The binder covers a surface with two neighboring parts: a helical stretch bearing tyrosines, aliphatic side chains and scattered charges, and an acidic helix end that runs into a hydrophobic loop. This surface belongs to a polymerase beta nucleotidyltransferase domain-containing protein from Desulfobacteraceae bacterium IS3.

Target: MEKNRISFLSIEYERKYLDMIRCMTLRIFQGHDCTIFLFGSRAEGKFQRGSDYDIGVSGLDEPTFFRLKARLSDEVEESLIPYKADVVNFDKVSEDFKNIALRNTVLWKRN

Starting binder: DDNFLDKLEELNAEIEEILRKTKPTTAEERRKRRALKYLLRIVLAAMLGGGRDEVHRQVRRELQELEQ

A model of the two together, with the target as the first chain:
Amino acid sequence: MEKNRISFLSIEYERKYLDMIRCMTLRIFQGHDCTIFLFGSRAEGKFQRGSDYDIGVSGLDEPTFFRLKARLSDEVEESLIPYKADVVNFDKVSEDFKNIALRNTVLWKRN
Amino acid sequence: DDNFLDKLEELNAEIEEILRKTKPTTAEERRKRRALKYLLRIVLAAMLGGGRDEVHRQVRRELQELEQ
């Protein structure tokens, strides 16, 4: 009984914040031809007690990417979301990084 | 137990309400906001099975200090 309640509460709260950051990200990047996905520990389900969100983006020119990343960072700080967003431009990462990061992803937006 | 989890949910709601009501406009307010979010992360970790009454008392004390 207690195990089920703890499991339910943790899932409910983590899903709430994940839904908030996902919706915020999609709104900010709306209208751009880009691919957006969750990767890292949260995409694998192996996060360590409130790890930050690892958000991958591909298909944007670098000035646009930095402008939208900065906007997302500001809005997350002003929100009630307790975790940070680590936004990564997958057009600019090494192939070794890609090989690890892309093993488990959750697609949020397809260009 | 249920009482401990009720306390954690109450703390979560209190901290979220403070974050919702305040708009950070100064460096001090932004630092306080980051401290509040740190406390919220502690509460969430306790819901995943970490800590008990000690966590609640710690967060309550630090929250009171931040609101002064």

The binder has 68 residues and engages the target mainly through its first two helices. All structures and binding changes here are computed by a model, and none is measured. Every swap is in the binder, and each trial is compared with the current lead, initially the starting design.

## Trial 1

Let's begin with D1E, E16K, R30I and L40M, which together are predicted to hurt binding. In helix 1, binder E16 forms a salt bridge with target K16 and a hydrogen bond to target Y17. Lysine loses both and puts two positive charges side by side, a likely cost even though binder M40 now reaches target Y17.

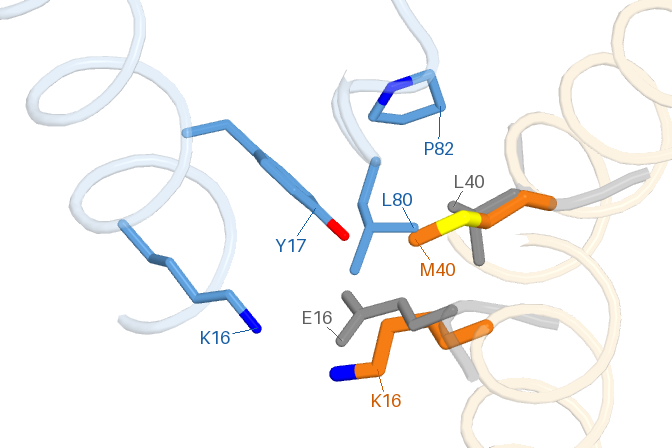
E16K and L40M near target K16, Y17, L80 and P82, with old side chains gray, new ones orange and target residues blue. Throughout, dashed lines are the polar contacts of just the one model drawn; the discussion ignores those that don't recur across predictions.

## Trial 2

The binder bearing D6H, K37W, M47W and R52K is predicted to stick far worse than the current lead. No reliable complex emerges. Binder K37, in helix 2, normally hydrogen-bonds to the backbone of target V76, E77, S79 and I81, an arrangement tryptophan is unlikely to reproduce.

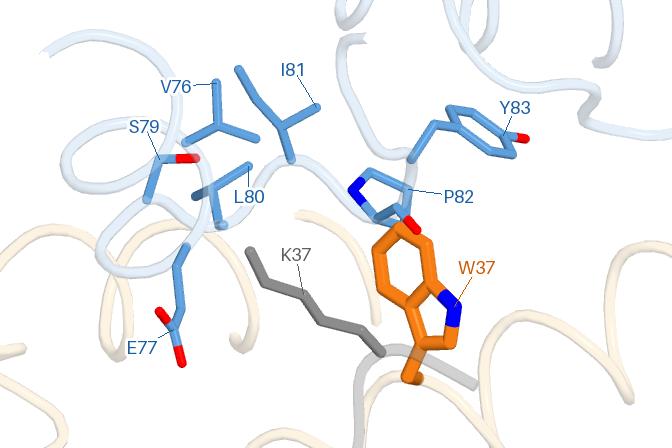
K37W, overlaid on the earlier pose, beside target V76, E77, S79 and I81.

## Trial 3

The variant with D2H, L19I, L44I and L48M is expected to bind worse. Binder L44, in helix 2, rests against target Y13, Y17 and Y83, whereas isoleucine keeps only Y17, perhaps because it branches closer to the backbone. Binder H2 also gives up the salt bridge to target R5.

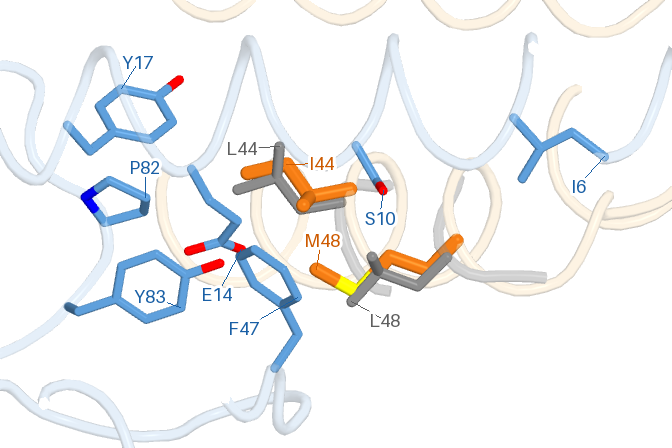
L44I and L48M with target S10, E14, Y17 and Y83.

## Trial 4

Together, L19E, R30L, K37R and G49D strongly disfavor predicted binding. The model cannot place this binder with confidence. Arginine keeps the charge of binder K37, but its broad, flat tip may not suit the same backbone oxygens. L19E could also contribute by setting a charge beside hydrophobic target L80.

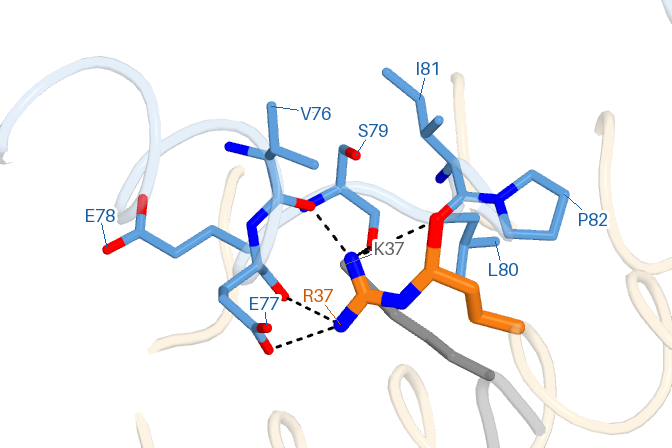
K37R near target V76, E77, S79 and I81.

## Trial 5

With D6Y, R33L and L44F, binding is expected to fall sharply. Leucine cannot make the hydrogen bonds that binder R33 offers the backbone of target E77, E78 and S79. Binder F44 reaches target S10 and E14 but leaves Y17, and the salt bridges from binder positions 2 and 6 to target R5 disappear.

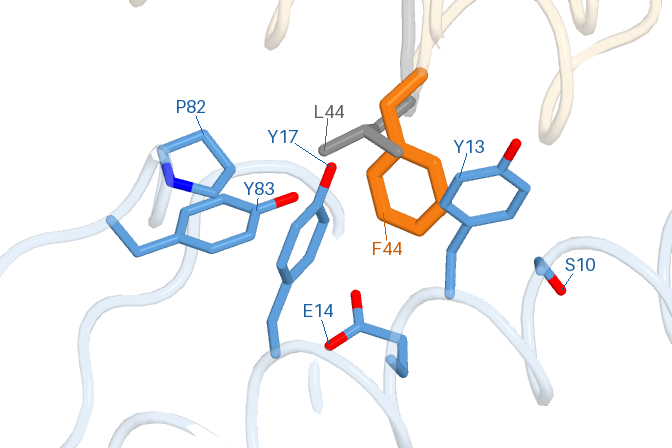
L44F among target S10, Y13, E14, Y17 and Y83.

## Trial 6

The interaction made with E9F, E16D and L44M loses much of its predicted strength. Binder D16 retains the polar bonds to target K16 and Y17 but, being shorter, no longer nestles against Y17 and L80. Binder M44 loses target Y17 and Y83, and binder F9 keeps only target L9. Poorer contact with the tyrosines is a plausible cause.

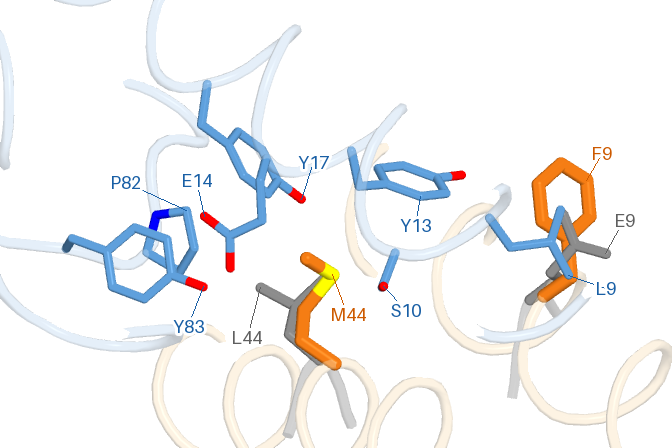
L44M and E9F with target L9, Y13, Y17 and Y83.

## Trial 7

Consider E29G, R30K and L40I, which leave predicted binding about the same. Binder positions 29 and 30 contribute little contact, and I40 still covers target P82 while adding Y17. Binder E9 loses its polar bonds to target R5 and Y13, hinting that these are dispensable. The swaps are not kept.

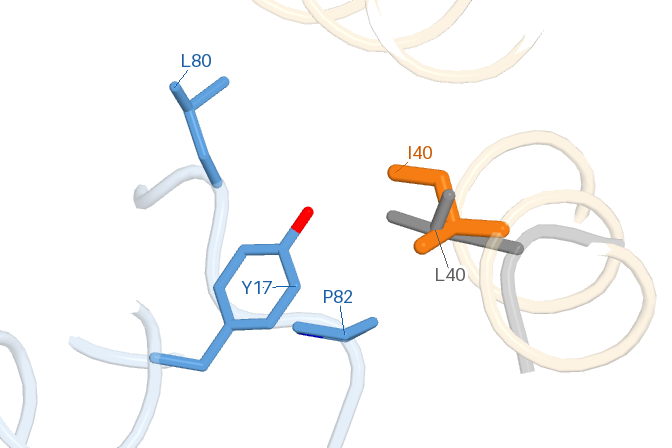
L40I beside target Y17, L80 and P82.

## Trial 8

The binder bearing D2N, L5F, R20L and A45S is modelled to stick about as well as the current lead. Binder N2 trades a salt bridge to target R5 for a hydrogen bond, and binder F5 lies against target E2, I6 and L9. Binder L20 gains target L80, while S45 loses target R49. These changes may offset one another, and the current lead stays.

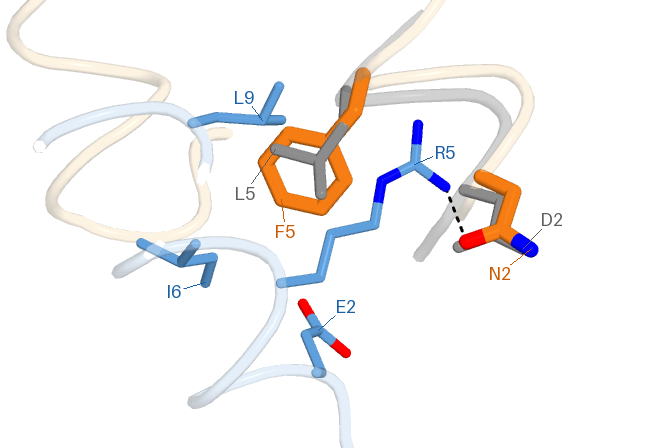
L5F and D2N with target E2, R5, I6 and L9.

## Trial 9

The variant with E16R, K37N and L48I is predicted to bind far worse. Its placement is too uncertain to read contacts from. Arginine at binder position 16 would probably repel target K16, and asparagine lacks the reach and charge that binder K37 brings to the target loop.

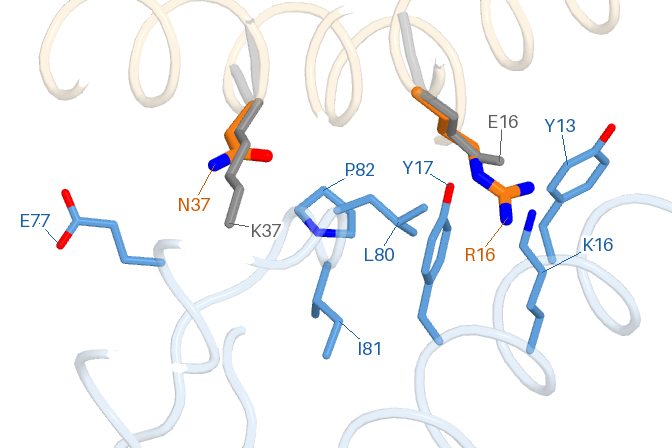
K37N and E16R, overlaid on the earlier pose, near target K16, Y17, E77 and I81.

## Trial 10

In combination, N12E, L40I, L48A and E65R have a roughly neutral influence on predicted binding. Like the asparagine it replaces, binder E12 touches target Y13 and hydrogen-bonds to Y17, and binder I40 holds on to target P82. Binder A48 only grazes target I6 and S10, suggesting that bulk is unnecessary there. Nothing is carried forward.

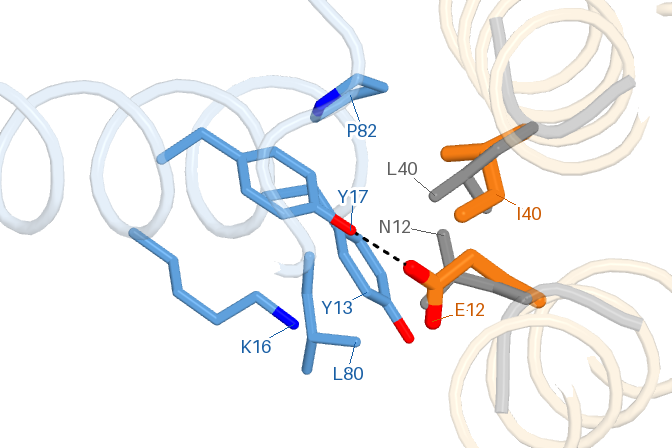
N12E and L40I with target Y13, Y17 and P82.

## Trial 11

With D1S, D2F, R20K and L48A, binding is expected to increase. Binder K20 settles against target L80, which arginine only brushed. However, binder F2 loses target R5, and A48 has less contact with target S10 than leucine had, so the contacts do not fully explain the gain. All four swaps enter the current lead.

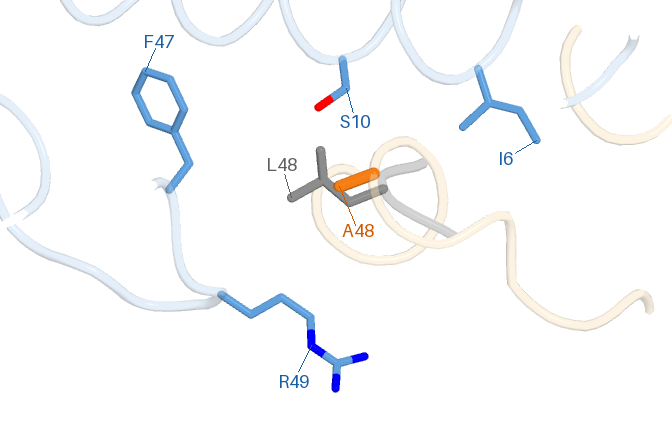
L48A near target I6, S10, F47 and R49.

## Trial 12

The interaction made with L5E, E16K, L40K and A45R is predicted to weaken greatly. Lysine at binder position 16 again forfeits the bonds to target K16 and Y17, while binder K40 brings a charge to nonpolar target P82. Binder L44 also slips off target Y17 and Y83. New hydrogen bonds from binder E5 and R45 apparently cannot compensate.

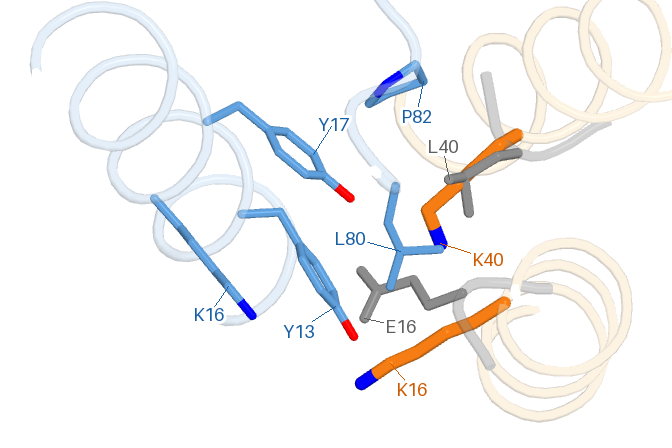
E16K and L40K with target K16, Y17, L80 and P82.

## Trial 13

Take N12S, L19A, K20R and L40V, which hurt predicted binding badly. Binder S12 scarcely reaches target Y13, and binder A19 and R20 only skim target L80, which binder E16 also leaves. Although binder V40 still meets target P82, leaving L80 so poorly covered probably costs hydrophobic burial.

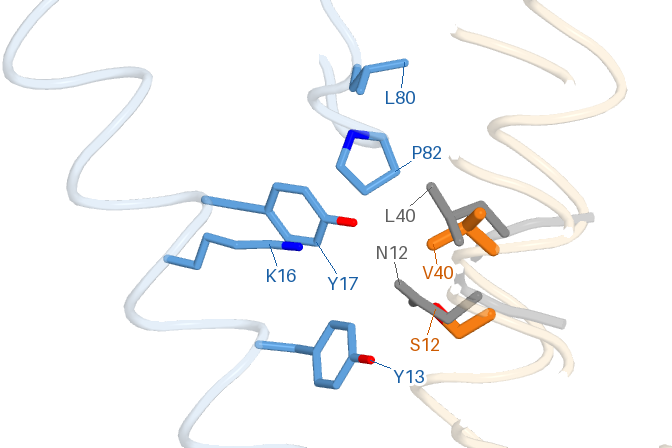
L40V and N12S with target Y13, Y17, L80 and P82.

## Trial 14

The binder bearing E16K, R33L, R34M and L44R is expected to stick far worse than the current lead. The model finds no dependable arrangement. The swaps remove the binder side chains that bond to target K16 and the E77 region, and R44 would bring a charge among the target's tyrosines. Any of these could matter.

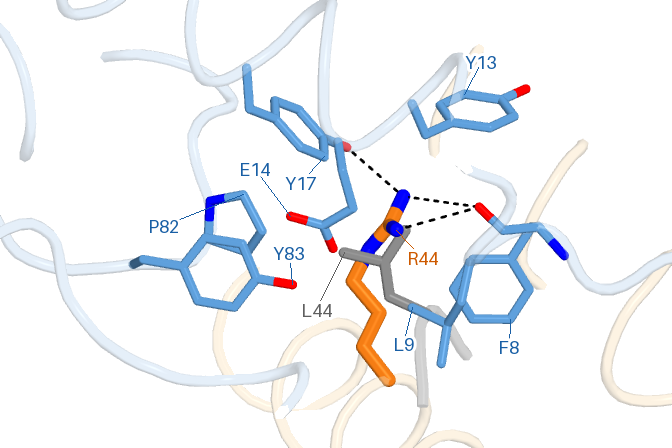
L44R near target Y13, Y17, P82 and Y83.

## Trial 15

The variant with E9R, R30S and R33H is predicted to bind about the same. Binder R9 stays against target L9, leaves Y13 and finds a salt bridge to target E12. Binder H33 loses the arginine's hydrogen bonds to target E77, E78 and S79, so either they are expendable or the new bridge offsets them. The current lead is unchanged.

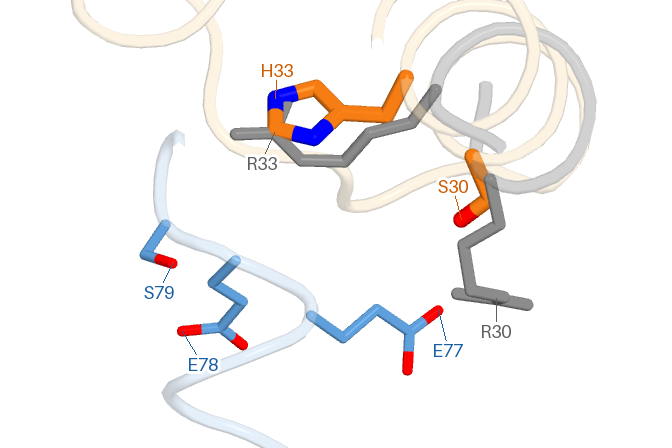
R33H and R30S near target E77, E78 and S79.

## Trial 16

As a set, E16F, R30H, A45V and M47K strongly disfavor predicted binding. No trustworthy complex results. Phenylalanine cannot supply binder E16's polar bonds to target K16 and Y17. Lysine would also put a charge where binder M47 lies across target L9, S10 and Y13, so either swap may be responsible.

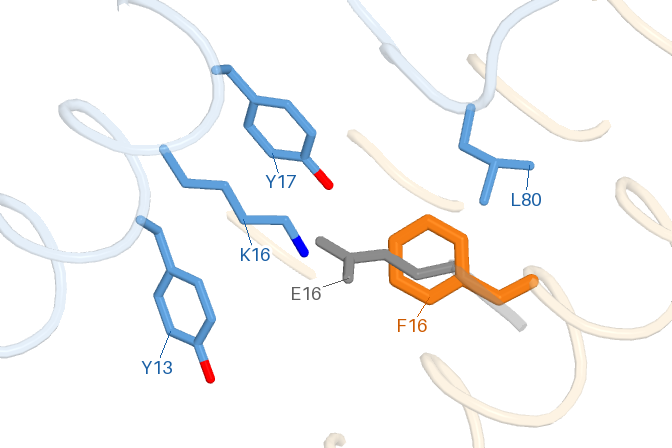
E16F beside target Y13, K16, Y17 and L80.

## Trial 17

With F4I, L8Y and Q58K, binding is expected to increase. None of the old side chains has a steady target contact. Now binder Y8 leans on target I6, and binder I4 lightly touches target E2 and I6. Binder M47 also reaches I6, and the backbone of binder A48 hydrogen-bonds to target S7. Better burial of I6 may explain the gain, and all three swaps join the current lead.

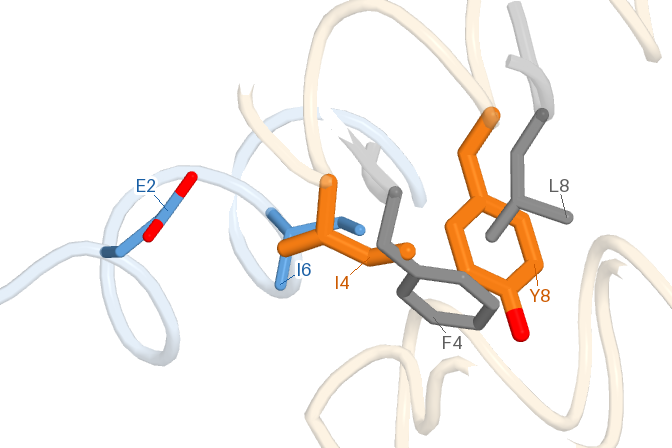
F4I and L8Y with target E2 and I6.

## Trial 18

The interaction made with D6Q, I15L and L63F loses predicted strength. Binder L15 gains target L80, while Q6 and F63 make no lasting contact. Elsewhere, binder Y8 shifts from target I6 to Y13 and Y17, binder I4 moves onto I6, and binder L5 and N12 lose target R5 and Y13, respectively. This rearrangement of helix 1 may outweigh the gains.

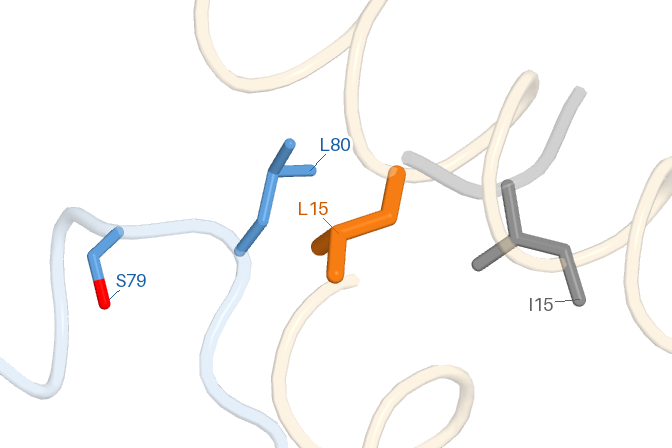
I15L near target S79 and L80.

## What this target wants

The best design comes from trial 17 and carries D1S, D2F, F4I, L8Y, R20K, L48A and Q58K. Its modelled interface is confident, and it is predicted to bind far better than the starting design.

Final binder: SFNILDKYEELNAEIEEILKKTKPTTAEERRKRRALKYLLRIVLAAMAGGGRDEVHRKVRRELQELEQ

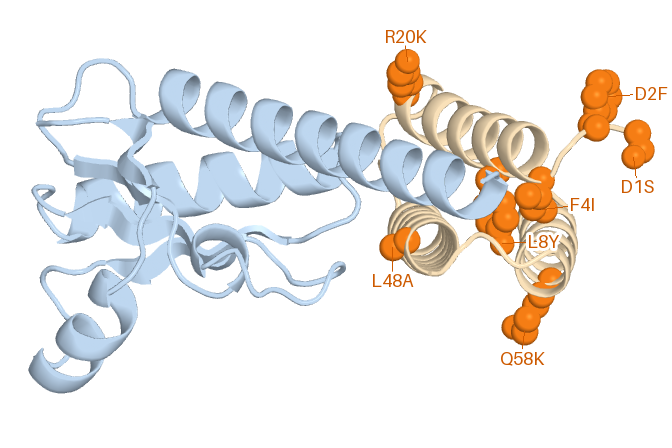
The final complex, with the target pale blue, the binder pale orange and side chains that differ from the start as orange spheres.

The predictions favor keeping three binder residues: E16 for target K16 and Y17, K37 for the backbone around the target loop, and L44 for target Y13, Y17 and Y83. Every variant altering one of them fares worse, although swaps always come in groups, so individual blame is inferred.

Around these, the predictions favor hydrophobic cover: binder L19 and the stem of K20 on target L80, leucine or isoleucine at binder position 40 on target P82, and binder Y8 and M47 on target I6. Binder R41 hydrogen-bonds to the backbone of target P82 but is never varied. Alanine suffices at binder position 48, position 33 tolerates histidine alongside other swaps, and salt bridges to target R5 appear optional.

The changes to avoid, by these predictions, are a positive charge facing target K16, replacement of binder K37 even by arginine, reshaping of binder L44, and charges or lost bulk against target L80 and P82.